Researcher: The target is UPF0159 protein Ta1429 from Thermoplasma acidophilum: EKVRLIKYSNEREEMQKVLALLMYPFAEDASGIISRIKAMELSEASAILERIRDLRKNRRMKVGRPFEAVNYVFEVTTNYGAFRDLQRHRFLSIVRKPLTVSYGFDVPPIIAKMPDLSEEYAEAMKDAERVYRIIKERYGAWIAQYAVPFAYRYPVVFTTNLAEATYFIELRSTPQAHFDLRDIAIRMYNEIKSVHPSLAGIIKFV

The starting binder is a nanobody: QVQLVESGGALVQPGGSLRLSCAASGFTFSSYTMRWYRQAPGKEREWVAGITGDSGLTSYEDSVEGRFTISRDDARNTVYLQMNSLKPEDTAVYYCAADYYEGNTLYVSDYWGQGTQVTVSS

Predicted structure:
Amino acid sequence: EKVRLIKYSNEREEMQKVLALLMYPFAEDASGIISRIKAMELSEASAILERIRDLRKNRRMKVGRPFEAVNYVFEVTTNYGAFRDLQRHRFLSIVRKPLTVSYGFDVPPIIAKMPDLSEEYAEAMKDAERVYRIIKERYGAWIAQYAVPFAYRYPVVFTTNLAEATYFIELRSTPQAHFDLRDIAIRMYNEIKSVHPSLAGIIKFV
Amino acid sequence: QVQLVESGGALVQPGGSLRLSCAASGFTFSSYTMRWYRQAPGKEREWVAGITGDSGLTSYEDSVEGRFTISRDDARNTVYLQMNSLKPEDTAVYYCAADYYEGNTLYVSDYWGQGTQVTVSS
Repeated sequence: EKVRLIKYSNEREEMQKVLALLMYPFAEDASGIISRIKAMELSEASAILERIRDLRKNRRMKVGRPFEAVNYVFEVTTNYGAFRDLQRHRFLSIVRKPLTVSYGFDVPPIIAKMPDLSEEYAEAMKDAERVYRIIKERYGAWIAQYAVPFAYRYPVVFTTNLAEATYFIELRSTPQAHFDLRDIAIRMYNEIKSVHPSLAGIIKFV
Repeated sequence: QVQLVESGGALVQPGGSLRLSCAASGFTFSSYTMRWYRQAPGKEREWVAGITGDSGLTSYEDSVEGRFTISRDDARNTVYLQMNSLKPEDTAVYYCAADYYEGNTLYVSDYWGQGTQVTVSS
């Protein structure tokens, strides 16, 4: 459960909001646009989103502010290195727990390919875990956090919107992205796609 | 209480077909987004397919698109996964999930049943 979607809204209503915001600058009558959008067939709304997708010729062309109206809550369980990179993205409204040894640790892929190094790495993590428990017993959990290696995981909950999620996913799903961030980006994409199949189409450069 | 019961898993040969069912009880089915997940031994659970409530829009993970079809029967509170052209890498325990809503907000359920085992081997 490296990436969990926790909370989202009904897609039809979200599509109506996005379309209303997209059309408003070109409207003479706001109530007429709202009525038209409410009466719109789902297939017509999806076709409009497809045209917007098609206008994006490369990942530098952002999806626009109307897509900020679509919000998601995610929980991500990952190591500190990946979490630090997640924090660089402006979409984060983050709630997290103190560092602990309770969620296991990640082994970098280059180490995982070398059995002797993998075993040595795991033993070092076990040693750090033992030190964490000693410090926690004597001095409490706050001080014990300093003994937790960066490879250990912890869950964080954050809120994002579809515009920021699109930017993050398209930036971090490339082969040049750090392997942890790429995996998170692809998993976020799949979670959005599973609940918002029409809106997820705007995420073009995956 | 909310209950989801998966069935239809079996041993099949590569290239074969199988239909999974997920019977739901304890809620009004038609408004809920239904999703299939799978978990191979030693791997994390991963999303396979989804079907939205009310509008019935479907979506698929890239590796199964074109081979798997999700459908729903709201009168019977059942979601199906038709799996065609099965491959050894489709071997996993398959789970269904229902997202429920309060007002206009949907919450992803973390209730998991025992699932149904699909094994693809010669």

Where do they meet?

Modeller: Every structure and binding outcome here comes from computation rather than measurement. Numbering is sequential along each chain, not an antibody scheme. The binder's CDR3 loop pairs with a target strand at I6 and Y8, while its CDR1, CDR2 and framework cover a helical surface from target R187 to P197. Each step modifies the best design so far, the parent.

Researcher: Binder L106 shares a backbone hydrogen bond with target Y8 and lies against Y8, S9 and N10. Does L106I bring stronger binding?

Modeller: Yes, stronger binding is predicted, and this becomes the parent. Isoleucine makes the same contacts; its beta-branched side chain may favor the extended shape that strand pairing needs.

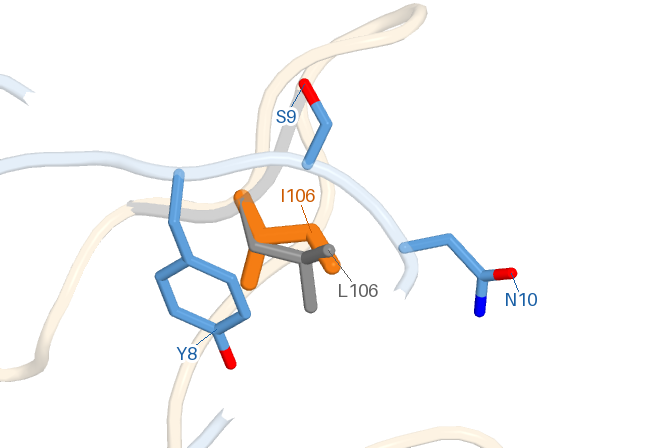
L106I beside target Y8, S9 and N10, with the old side chain gray, the new one orange and target residues blue. The close-ups each come from a single predicted structure, whose polar contacts are dashed; the description keeps to bonds found in a majority of the models.

Researcher: In CDR1, T33 grazes target Y8 and S194. Would ordering T33S give me a better binder?

Modeller: No, a slightly worse one is predicted, so the parent stays. Serine reaches only Y8, and binder R35 stops packing against target S194. Threonine's methyl may help organize this patch.

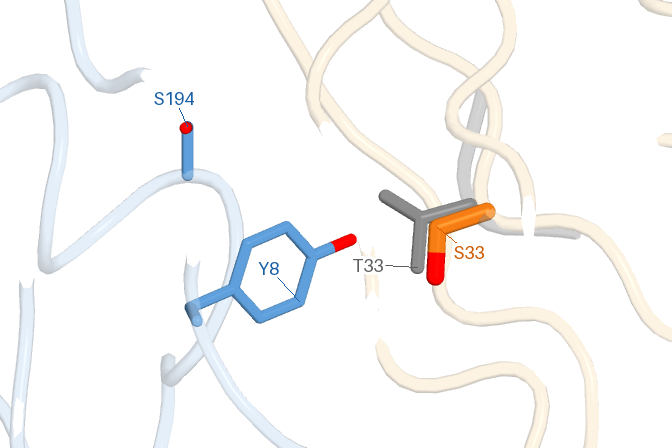
T33S with target Y8 and S194.

Researcher: CDR2's D54 hydrogen-bonds to target N10, and binder I106 pairs with target Y8. Assume D54L/I106A is introduced. Is binding predicted to drop?

Modeller: Yes, sharply, and both are discarded. No reliable bound arrangement emerges. Losing a polar partner and hydrophobic bulk together could explain it, but their effects cannot be separated.

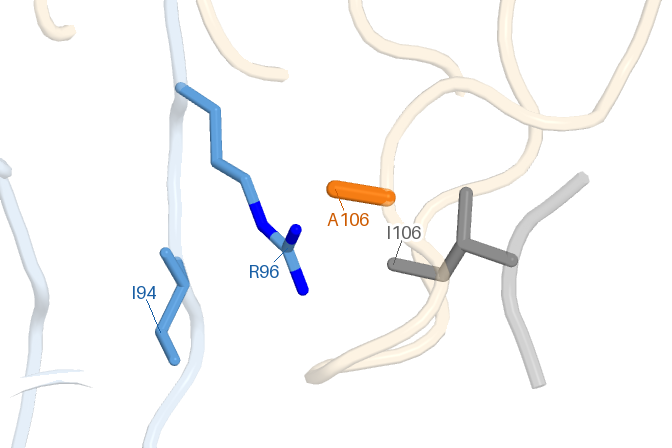
I106A with target I94 and R96, the old binder laid onto the new pose.

Researcher: Binder V108 touches target L5, I6 and Y8, pairing backbones with I6. Does V108H strengthen, weaken or preserve binding?

Modeller: It roughly preserves predicted binding, and valine stays. Histidine keeps the pairing and L5 contact and hydrogen-bonds to target E191, perhaps offsetting lost packing against I6 and Y8.

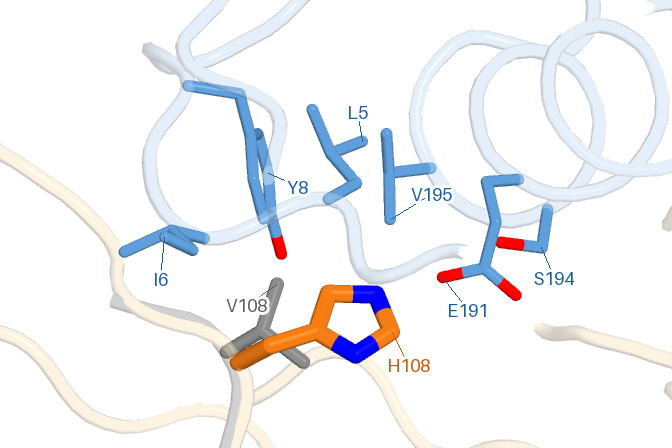
V108H among target L5, I6, Y8, E191, S194 and V195.

Researcher: CDR3's A98 and E102 have no lasting target contact. Does A98T/E102K reduce affinity?

Modeller: Yes, predicted affinity falls greatly, so the parent stands. Neither new residue engages the target, yet binder R35 and Y37 lose their bonds to target E191. An indirect shift at the loop's base is plausible.

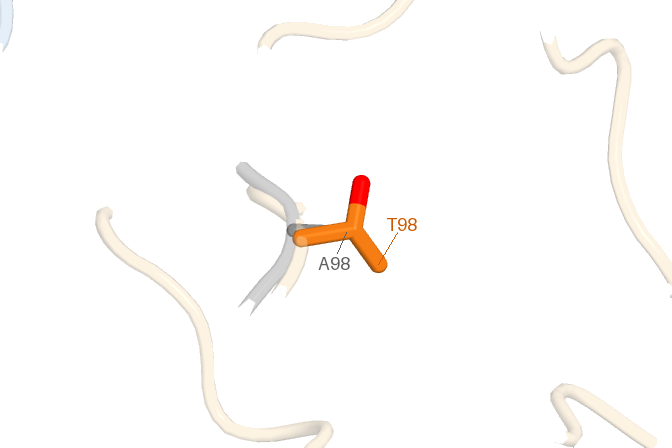
A98T, with no target residue close enough to draw.

Researcher: Binder G50 and E65 skim target S194 and K193, respectively. Does G50A/E65K/E102K bind more strongly than the parent?

Modeller: No, predicted binding about matches it, and nothing is kept. A50 rests against S194 and neither lysine holds the target, while binder R35 and Y37 lose some contacts. Since E102K is tolerated here, A98T looks the likelier cause of the previous drop.

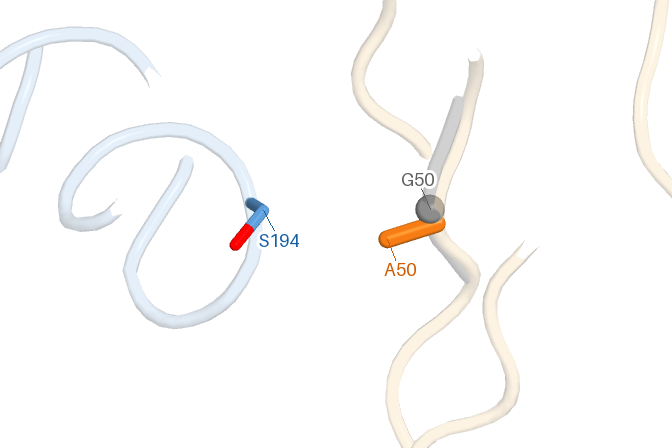
G50A beside target S194.

Researcher: Binder T105 leans on target K7, while E102 sits free. Would E102K/T105E give me a better binder?

Modeller: Yes, slightly better by prediction, and both carry forward. E105 keeps the K7 contact and adds a hydrogen bond to target S9, which may help. K102 makes no stable contact, though its contribution is not isolated.

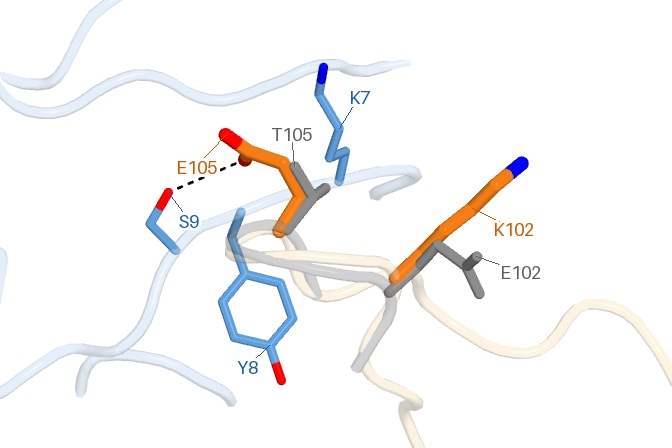
T105E and E102K with target K7, Y8 and S9.

Researcher: CDR2's T52 sits against target P197, and binder I106 against target Y8, S9 and N10. With T52W/I106L, is binding predicted to drop?

Modeller: Yes, steeply, so neither is adopted. W52 meets target E11, R12 and L42 instead, binder L57 also leaves P197, and L106 loses S9. Tryptophan may be too bulky, but this step also undoes an earlier gain.

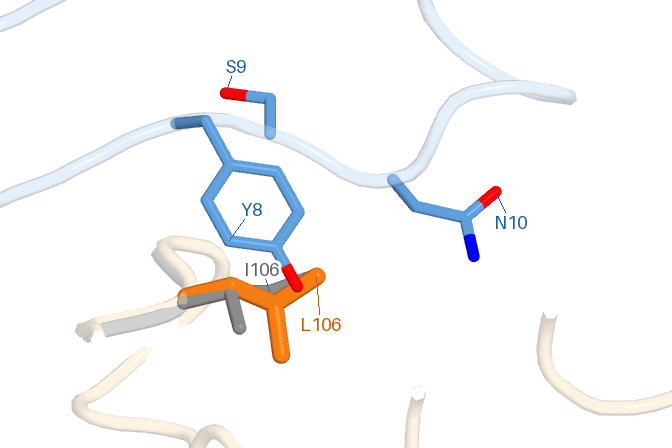
I106L with target Y8, S9 and N10.

Researcher: Binder Y100 and K102 lack steady partners, while E105 contacts target K7 and S9. What is your estimate for Y100T/K102E/E105Y?

Modeller: It weakens predicted binding, and the parent remains. T100 and E102 stay unengaged. Y105 touches K7 without bonding to S9, and binder E44 and D54 lose hydrogen bonds to target K2 and N10. These losses may add up.

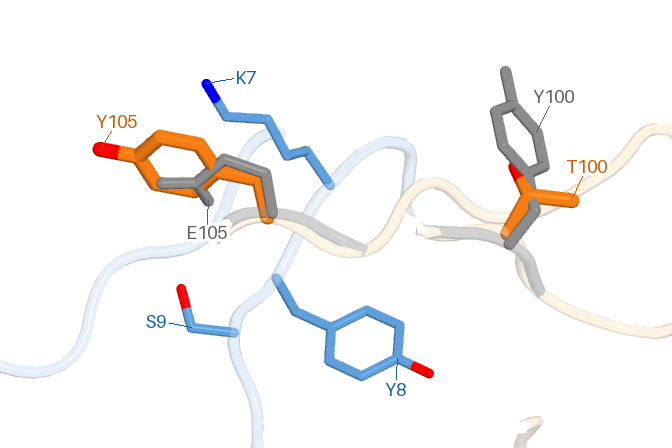
E105Y and Y100T with target K7, Y8 and S9.

Researcher: Framework E65 brushes target K193, CDR3's A97 has no firm contact, and E105 meets target K7 and S9. Does E65K/A97V/E105T reduce affinity?

Modeller: No, predicted affinity rises slightly, giving a new parent. T105 retains only K7, and K65 and V97 have no regular partner. The benefit may be indirect: binder Y37 now packs against target E191, and binder D110 forms a salt bridge with target R4.

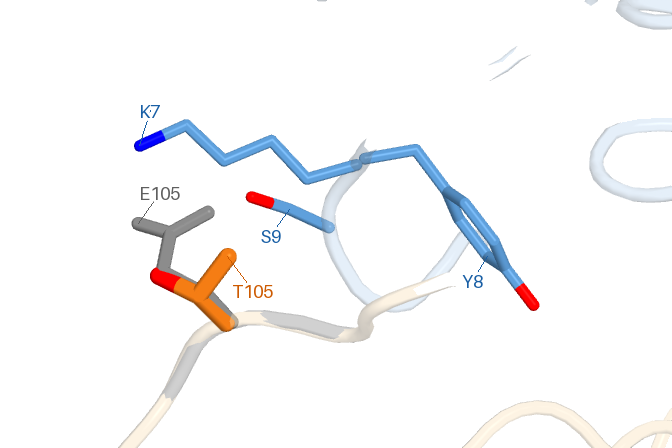
E105T with target K7, Y8 and S9.

Researcher: Binder V97 does not hold the target directly. Does V97T bring stronger binding?

Modeller: No, modelled binding is about the same, so valine stays. Threonine is similarly shaped and equally unengaged. The new Y37 packing and D110 bridge disappear, suggesting that neither is decisive.

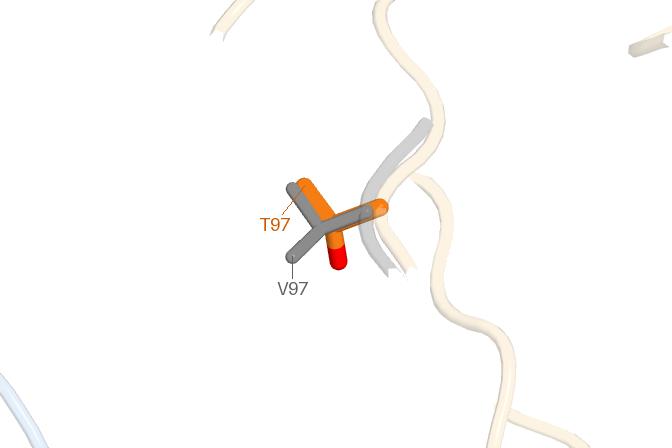
V97T, with no target residue near enough to show.

Researcher: Binder T105 rests on target K7, and V97 remains off the contact surface. Would V97T/T105E give me a better binder?

Modeller: No, an equivalent one is expected, and the parent is unchanged. E105 touches K7 without bonding to S9, and the D110 bridge goes. Glutamate's value here seems to depend on context.

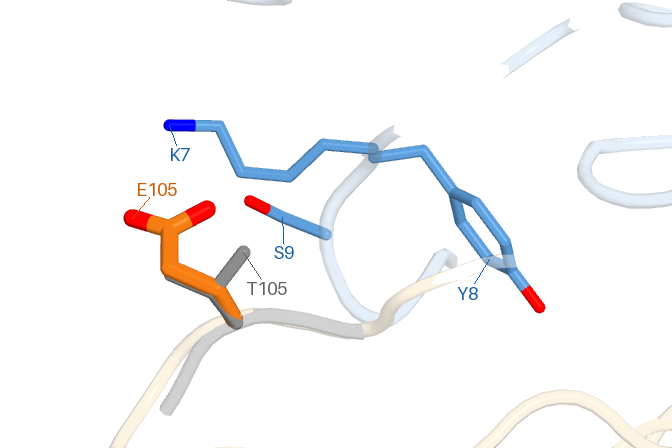
T105E with target K7, Y8 and S9.

Researcher: Binder A98 also lacks a target partner. Assume V97T/A98K/T105E. Is binding predicted to drop?

Modeller: No, it is predicted to stay level, and the parent stands. T97 and K98 make no lasting contact. E105 forms a salt bridge with target K7, possibly balancing the lost D110 bridge.

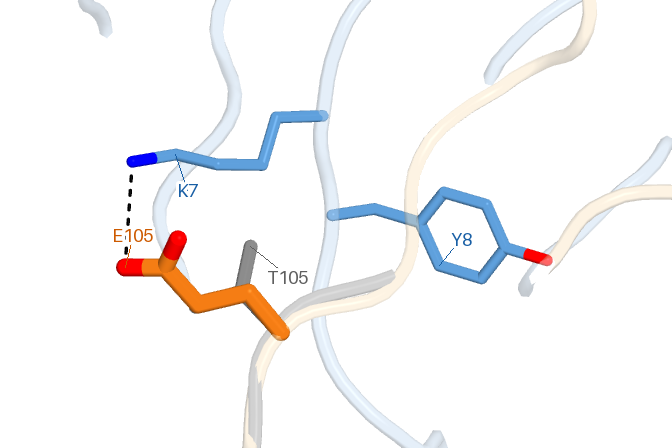
T105E with target K7 and Y8.

Researcher: Binder V108 lies against target L5, I6 and Y8, with T105 on target K7 and A98 unengaged. Does A98K/T105E/V108T strengthen, weaken or preserve binding?

Modeller: It strengthens predicted binding slightly, and all three carry forward. E105 bridges to K7, while K98 has no target partner. T108 keeps the backbone pairing and hydrogen-bonds to L5's backbone. A valine-like shape with a hydroxyl may suit this strand, although no variant isolates it.

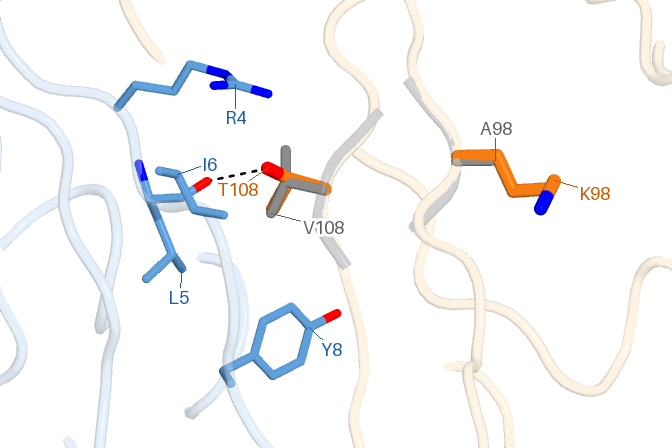
V108T and A98K with target R4, L5, I6 and Y8.

Researcher: Binder I106 pairs with target Y8, and binder Y107 lies along target K7. Does I106L/Y107F reduce affinity?

Modeller: Yes, predicted affinity decreases greatly, and both are rejected. L106 loses the Y8 pairing and moves to target I6 and K7, while F107 meets target I6 and V157. Binder R35 loses contacts too. The loop appears to slip along the strand, and either mutation could contribute.

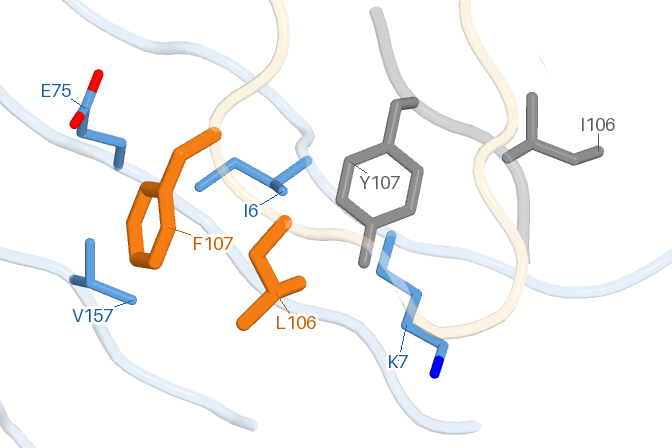
I106L and Y107F with target I6, K7, E75 and V157, the old binder laid onto the new pose.

Researcher: CDR3's N104 only just reaches target S9. Does N104H bring stronger binding?

Modeller: No, predicted binding about matches the parent, which is retained. Histidine lightly brushes target S9, N10 and E13, and gains and losses elsewhere may cancel.

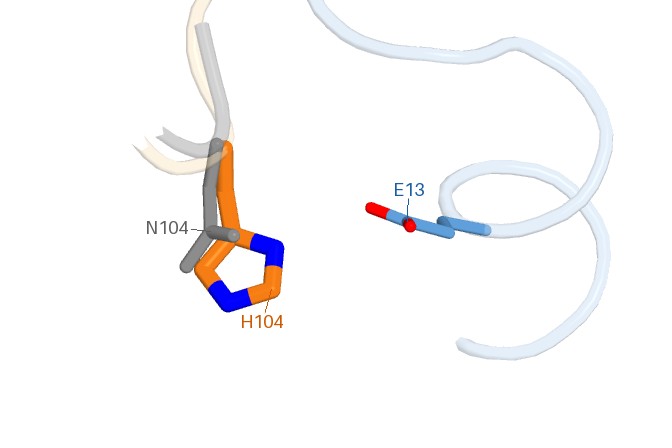
N104H with target E13.

Researcher: Which design is best overall?

Modeller: The one carrying E65K/A97V/A98K/E102K/T105E/L106I/V108T, predicted to bind far better than the start: QVQLVESGGALVQPGGSLRLSCAASGFTFSSYTMRWYRQAPGKEREWVAGITGDSGLTSYEDSVKGRFTISRDDARNTVYLQMNSLKPEDTAVYYCVKDYYKGNEIYTSDYWGQGTQVTVSS

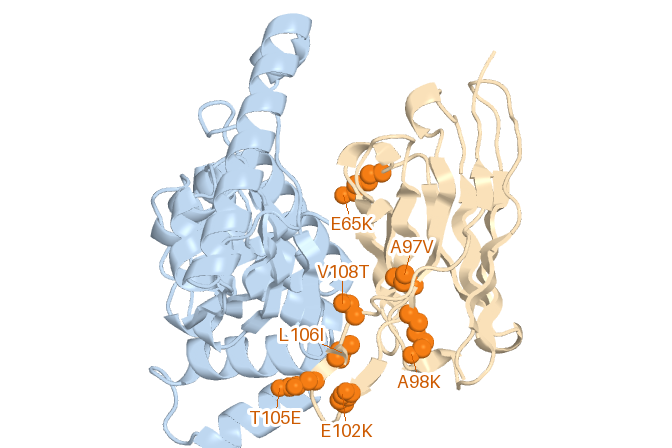
The final complex, target pale blue and binder pale orange, with side chains that differ from the start as orange spheres.

Researcher: What does this target want from a binder?

Modeller: The predictions favor CDR3 backbone pairing with target I6 and Y8, supported by isoleucine at binder 106 and, less certainly, threonine at 108. Binder Y107 and E105 meet target K7, though threonine also serves at 105.

On the helical surface, they favor keeping the binder's positive R35 and hydrogen-bonding Y37 at target E191, aromatic W47 and acidic D62 at target K193, and compact T52 and hydrophobic L57 at target P197. Most of these rest on modelled contacts alone.

They disfavor leucine at 106 and, mildly, serine at 33. Tryptophan at 52, leucine at 54, threonine at 98, alanine at 106 and phenylalanine at 107 all accompany large predicted losses, but each appears only alongside another mutation.